Researcher: The target is the Activator of Hsp90 ATPase-like protein from Bacteroidota.

Target sequence: MKKLEFKINIAANPQKVWDTMLNLETYQEWVGVSWPGSTYKGEWKQGQELRFVSTEGGGTLAKVEELQPQAYIFAKHIAVINNDGTEDRSSEIAQGWIGTTEAYTFTESNGGTELKVELHTSPEWESMFNEGWPDALAKLKEICERP

Starting minibinder sequence: SAPKELAIIAQARKEFPGLLDKLRASGGKNAEEVLALFEKMKEKLMPKFKKIGNEEELQFYFNMLRFHLNFVIKKLKRAQ

Modeller: Every structure and outcome here is a computed prediction, with no binding measured.

Researcher: Does p.Arg13Asn, in the binder's first helix, compromise recognition of the target?

Modeller: Yes, predicted recognition is worse than for the starting design. Arg13 forms a salt bridge with the target's Glu124, which the shorter, neutral asparagine cannot reproduce. Losing that charge pair is a plausible cause, but the mutant cannot be placed reliably on the target, so its contacts are unknown.

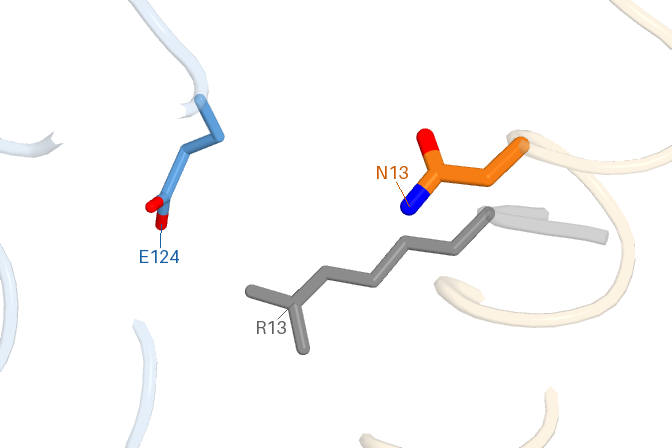
Close-up of p.Arg13Asn, with the old side chain in gray, the new one in orange and the target's Glu124 in blue. Here and below, any dashes link polar atoms that lie close in one sampled model; the text goes by what most predictions agree on, which may be fewer bonds.

Researcher: Would p.Glu56His, in the third helix, likely compromise the binder's hold?

Modeller: Unlikely; the predicted hold stays about the same. Glu56 rests against the target's Asn82, close to the like charge of its Asp84. Histidine keeps the Asn82 contact and removes the negative charge, which suggests that the repulsion costs little. The starting design stays in place.

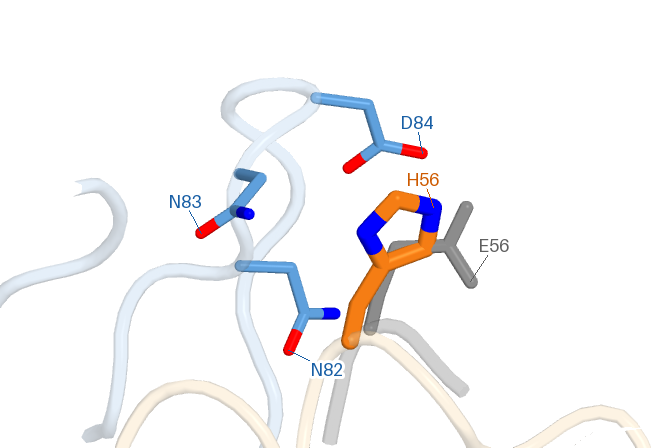
Close-up of p.Glu56His with the target's Asn82, Asn83 and Asp84.

Researcher: What is the expected binding outcome of p.Met64Phe/p.His68Val relative to the starting design?

Modeller: Likely impaired, and severely. From the third helix, Met64 lies against the target's Trp97, Trp125 and Met128, while His68 meets its Ser127 and Met128. A rigid phenylalanine may fit poorly where methionine can bend, and valine may be too short to replace histidine. The mutant has no trustworthy modelled placement, and the blame cannot be divided between the two mutations.

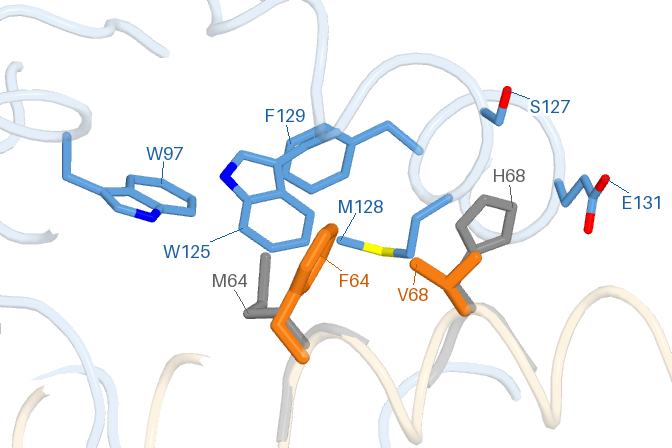
Close-up of p.Met64Phe/p.His68Val, laid onto the earlier design's pose, with the target's Trp97, Trp125, Ser127, Met128, Phe129 and Glu131.

Researcher: If we make p.Tyr61Val, do we lose affinity?

Modeller: Yes, predicted affinity falls. Tyr61, also in the third helix, sits against the target's Ile93 and Trp125 and hydrogen bonds to its Glu124. Valine has neither the ring's reach nor the hydroxyl, and it suits helices less well. Any of these could matter, as the mutant's position on the target is uncertain.

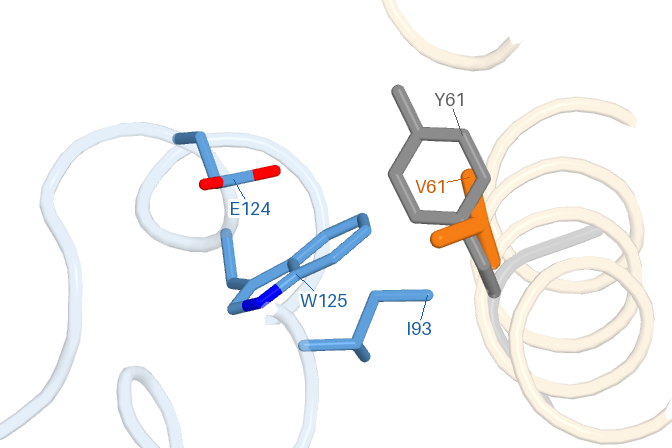
Close-up of p.Tyr61Val with the target's Ile93, Glu124 and Trp125.

Researcher: Is p.Phe67Tyr, further along that helix, harmful or helpful?

Modeller: Helpful, according to the prediction, and this mutant becomes the best design so far. Both rings contact the target's Trp35, Pro36 and Met128. Elsewhere, binder His68 gains a hydrogen bond to target Ser127, while binder Tyr61 loses its bond to target Glu124. With the ring's partners unchanged, the contacts do not clearly explain the gain.

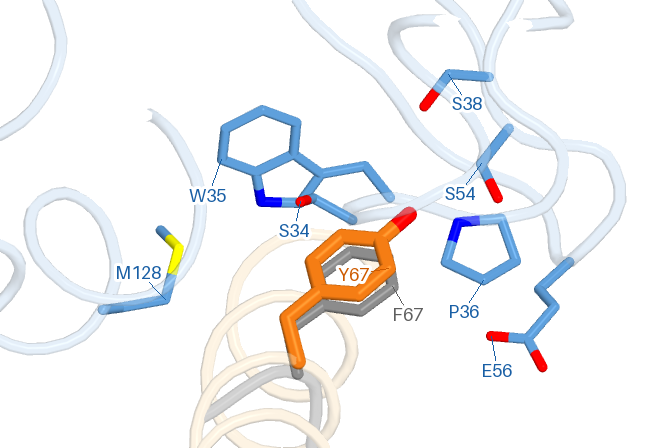
Close-up of p.Phe67Tyr with the target's Ser34, Trp35, Pro36, Ser38, Ser54, Glu56 and Met128.

Researcher: In the computational model, does p.Tyr67Ser tighten or loosen that new complex?

Modeller: It loosens the modelled complex, so tyrosine stays. Serine only grazes the target's Trp35 and Met128 and no longer reaches its Pro36. This nonpolar patch seems to need a broad ring over it, which a small polar side chain cannot supply.

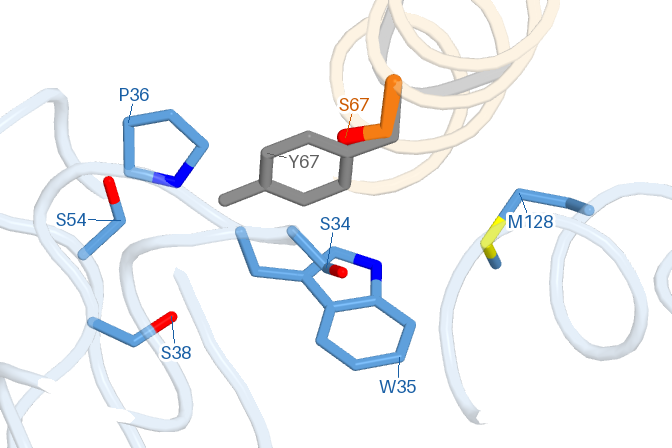
Close-up of p.Tyr67Ser with the target's Ser34, Trp35, Pro36, Ser38, Ser54 and Met128.

Researcher: Does p.Leu65Phe compromise recognition of the target?

Modeller: Yes, recognition is predicted to suffer. Leu65, in the third helix, nestles against the target's Trp125, whereas phenylalanine makes only faint contact despite being larger. The hydrogen bond from binder His68 to target Ser127 also disappears. The flat ring probably fits this space less well than leucine does.

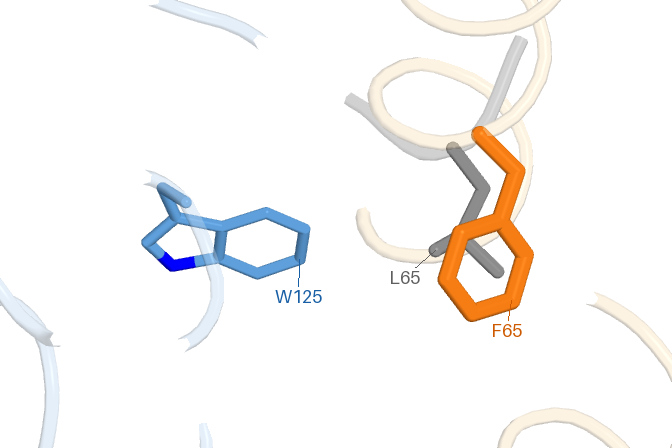
Close-up of p.Leu65Phe with the target's Trp125.

Researcher: Would p.Glu57Tyr, early in the third helix, likely compromise the hold?

Modeller: Yes, the hold is expected to weaken. Glu57 only brushes the target's Asn82, and tyrosine finds new contacts with its Ser91 and Ile93. Other contacts come and go, with binder Tyr67 losing target Pro36 and binder Glu56 losing target Asn83. Accommodating the ring may cost more than it brings.

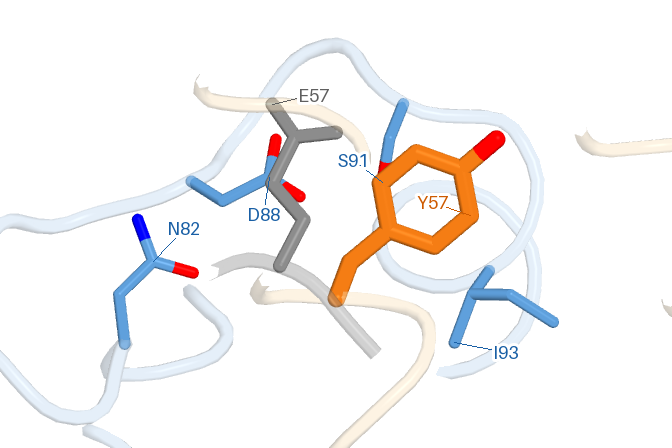
Close-up of p.Glu57Tyr with the target's Asn82, Asp88, Ser91 and Ile93.

Researcher: How is p.Ile9Met expected to bind relative to the best design so far?

Modeller: Binding is predicted to be impaired. Either side chain reaches from the first helix to the target's Ile93, so that contact does not explain the difference. Among the shifts elsewhere, binder Arg13 loses a salt bridge to target Glu92. Methionine's greater flexibility might make it a less steady support here.

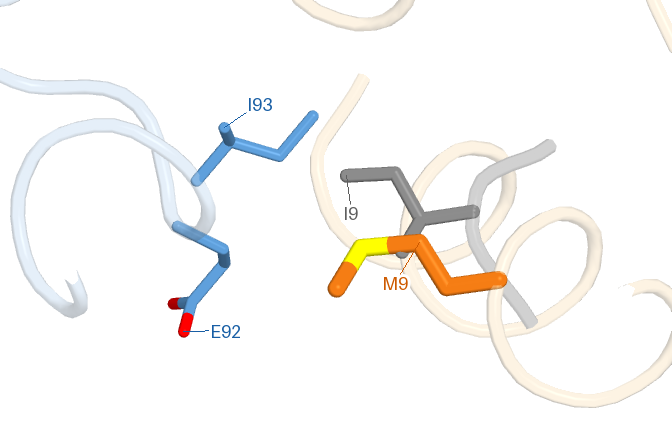
Close-up of p.Ile9Met with the target's Glu92 and Ile93.

Researcher: If we make p.Phe71Met, in the third helix, do we lose affinity?

Modeller: No, predicted affinity rises greatly, and Met71 joins Tyr67 in the best design so far. Methionine touches the same target residues as phenylalanine: Ser34, Trp35, Met128, Glu131 and Gly132. Meanwhile, binder Tyr61 regains its hydrogen bond to target Glu124, and binder Phe60 its contact with target Gly59. A slimmer, flexible side chain may let the whole helix settle better.

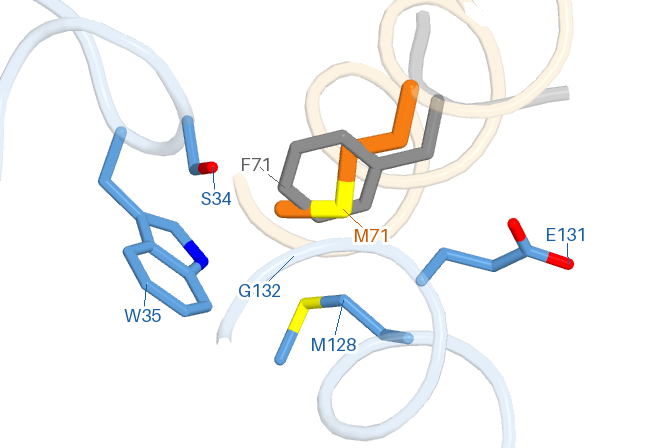
Close-up of p.Phe71Met with the target's Ser34, Trp35, Met128, Glu131 and Gly132.

Researcher: Is p.Asn54Leu harmful or helpful?

Modeller: Helpful in the model, so it is carried forward. Asn54, at the start of the third helix, has no consistent target contact, and leucine just skims the target's Ser91. In the binder's first helix, Ala2 and Glu5 now meet target Glu92, with Glu5 hydrogen bonding to its backbone, although Arg13 loses its salt bridge there. The benefit may be indirect, through how the helices sit.

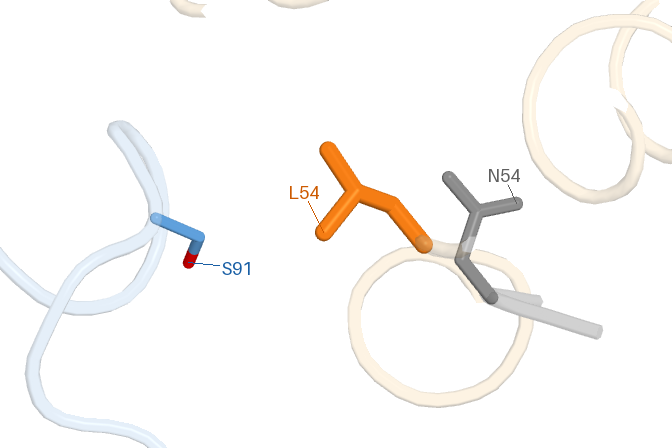
Close-up of p.Asn54Leu with the target's Ser91.

Researcher: Does p.Phe60Tyr tighten or loosen the modelled complex?

Modeller: Neither; it fares about the same in the model, and phenylalanine stays. From the third helix, Phe60 lies against the target's Gly59, Thr60, Val80, Ile93 and Trp97. Tyrosine keeps most of these partners, trading Thr60 for Gly58. The shared aromatic ring appears to do the work, with the hydroxyl merely tolerated.

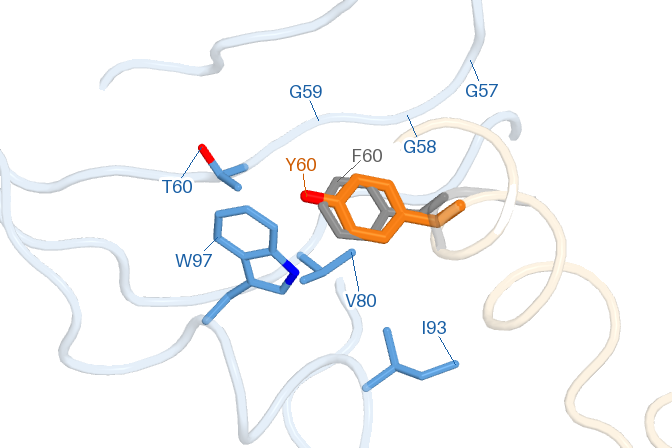
Close-up of p.Phe60Tyr with the target's Gly57, Gly58, Gly59, Thr60, Val80, Ile93 and Trp97.

Researcher: Does p.Ile9Leu/p.Leu58Gly compromise recognition?

Modeller: No, predicted recognition improves, and both mutations are kept. Leu9 preserves the contact with the target's Ile93, which position 58, in the third helix, scarcely reaches before or after. Binder Glu56 gains a hydrogen bond to the backbone of target Asn83 and loses contact with target Asp84. Glycine usually destabilizes helices, so the gain is not readily explained, and neither mutation can be credited alone.

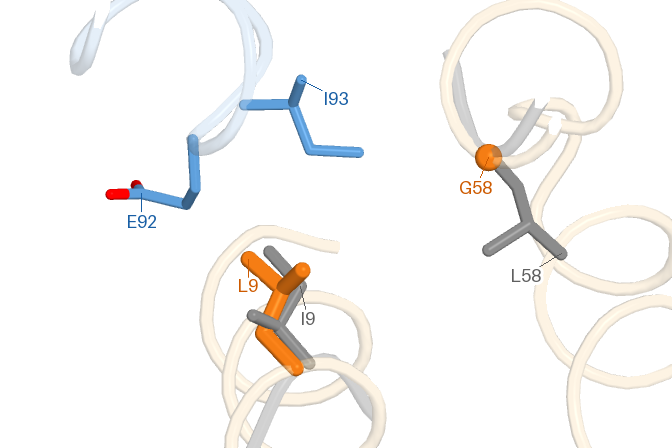
Close-up of p.Ile9Leu/p.Leu58Gly with the target's Glu92 and Ile93.

Researcher: Would p.Glu57Tyr/p.Phe60Thr likely compromise the hold?

Modeller: Yes, the predicted hold is far weaker. Phe60 spans the target's Gly58, Gly59, Thr60, Val80, Ile93 and Trp97, of which threonine retains only Gly58. Tyr57 reaches target Ile93 but gives up glutamate's hydrogen bond to target Asn82. Uncovering the nonpolar patch is probably costly, but p.Glu57Tyr is unfavorable by itself in an earlier design, so both may contribute.

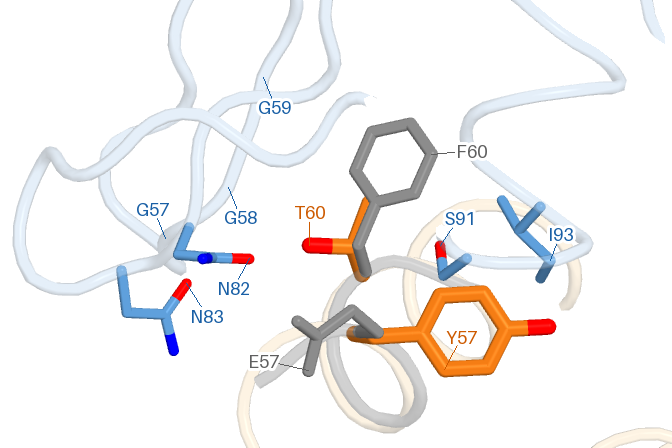
Close-up of p.Glu57Tyr/p.Phe60Thr with the target's Gly57, Gly58, Gly59, Asn82, Asn83, Ser91 and Ile93.

Researcher: What binding outcome is expected for p.Glu56Leu against the best design so far?

Modeller: The prediction is comparable, so glutamate stays. Leucine keeps the contact with the target's Asn82 and adds one with its Asp84, but cannot hydrogen bond to the backbone of its Asn83. Together with the histidine mutant, this suggests a position tolerant of quite different chemistries.

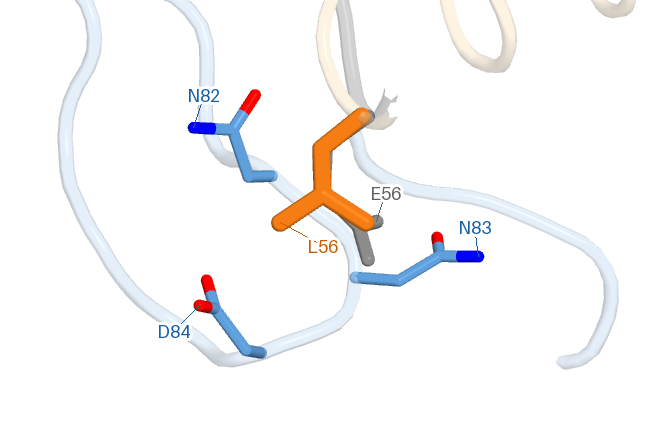
Close-up of p.Glu56Leu with the target's Asn82, Asn83 and Asp84.

Researcher: If we make p.Phe49Ile, in the second helix, do we lose affinity?

Modeller: No, predicted affinity is roughly kept, though the mutation is not adopted. Phe49 touches the target's Ile93, while isoleucine has no lasting target contact. Binder Phe60 also loses Ile93, but binder Leu9, Leu54 and Glu57 pick up target Glu92, Ser91 and Ile93, respectively, which may compensate.

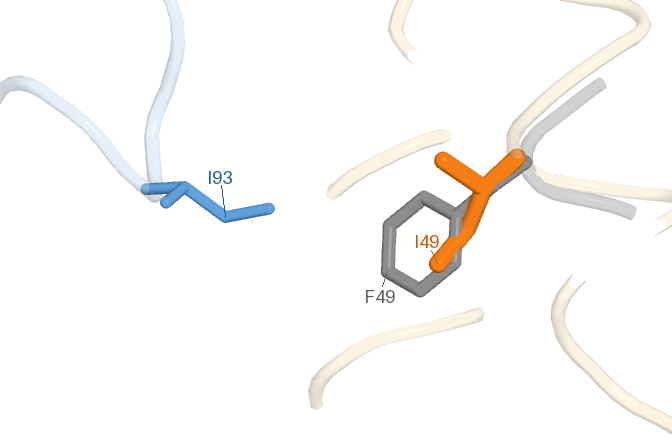
Close-up of p.Phe49Ile with the target's Ile93.

Researcher: Is p.Tyr67Phe harmful or helpful at this point?

Modeller: Apparently neither, by the prediction, so tyrosine remains. Tyr67 now hydrogen bonds to the target's Ser54 and the backbone of its Pro36. Phenylalanine forfeits those bonds but still covers target Trp35 and Pro36, and adds target Glu56. The ring seems to matter most, while tyrosine's earlier advantage may depend on the surrounding sequence.

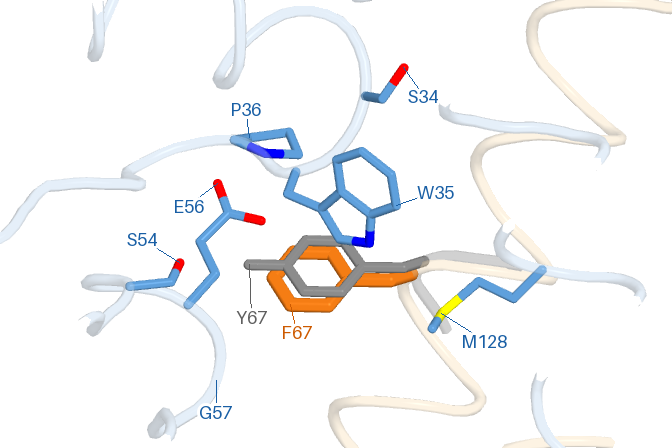
Close-up of p.Tyr67Phe with the target's Ser34, Trp35, Pro36, Ser54, Glu56, Gly57 and Met128.

Researcher: Which design is best overall?

Modeller: The one carrying p.Ile9Leu/p.Asn54Leu/p.Leu58Gly/p.Phe67Tyr/p.Phe71Met. It is predicted to be far better than the start, and its interface is modelled with confidence.

Final sequence: SAPKELAILAQARKEFPGLLDKLRASGGKNAEEVLALFEKMKEKLMPKFKKIGLEEEGQFYFNMLRYHLNMVIKKLKRAQ

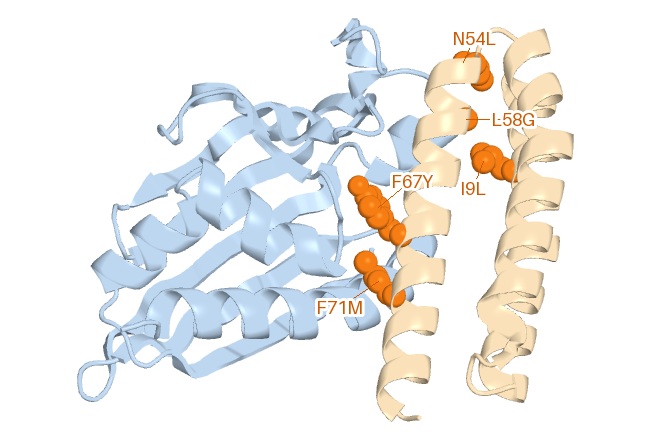
The whole final complex, with the target in pale blue, the binder in pale orange and the side chains that differ from the start as orange spheres.

Researcher: What does this target want from a binder?

Modeller: The predictions favor an interface carried by the binder's third helix. They favor an aromatic ring at position 60, over the target's Val80, Ile93 and Trp97, and another at 67, over its Trp35 and Pro36. At 71, beside the target's Met128 and Gly132, flexible methionine does much better than phenylalanine. Binder Tyr61 and Leu65 are worth keeping against target Trp125, as is the binder's Met64 and His68 pair, though those two are only assessed together.

Around that core, the predictions favor binder Arg13 opposite target Glu124, leucine at binder position 54, and the binder's Leu9 combined with Gly58. Binder Arg24 and Lys75 pair with target Glu131, and binder Arg78 with target Asp135, but no mutant tests those salt bridges. Binder positions 49 and 56 tolerate the substitutions tried.

The predictions argue against small side chains at binder positions 61 and 67, and probably 60, and against asparagine at 13, methionine at 9, tyrosine at 57 and phenylalanine at 65. They favor covering the target's nonpolar patches with side chains whose shape fits, even where that means less bulk.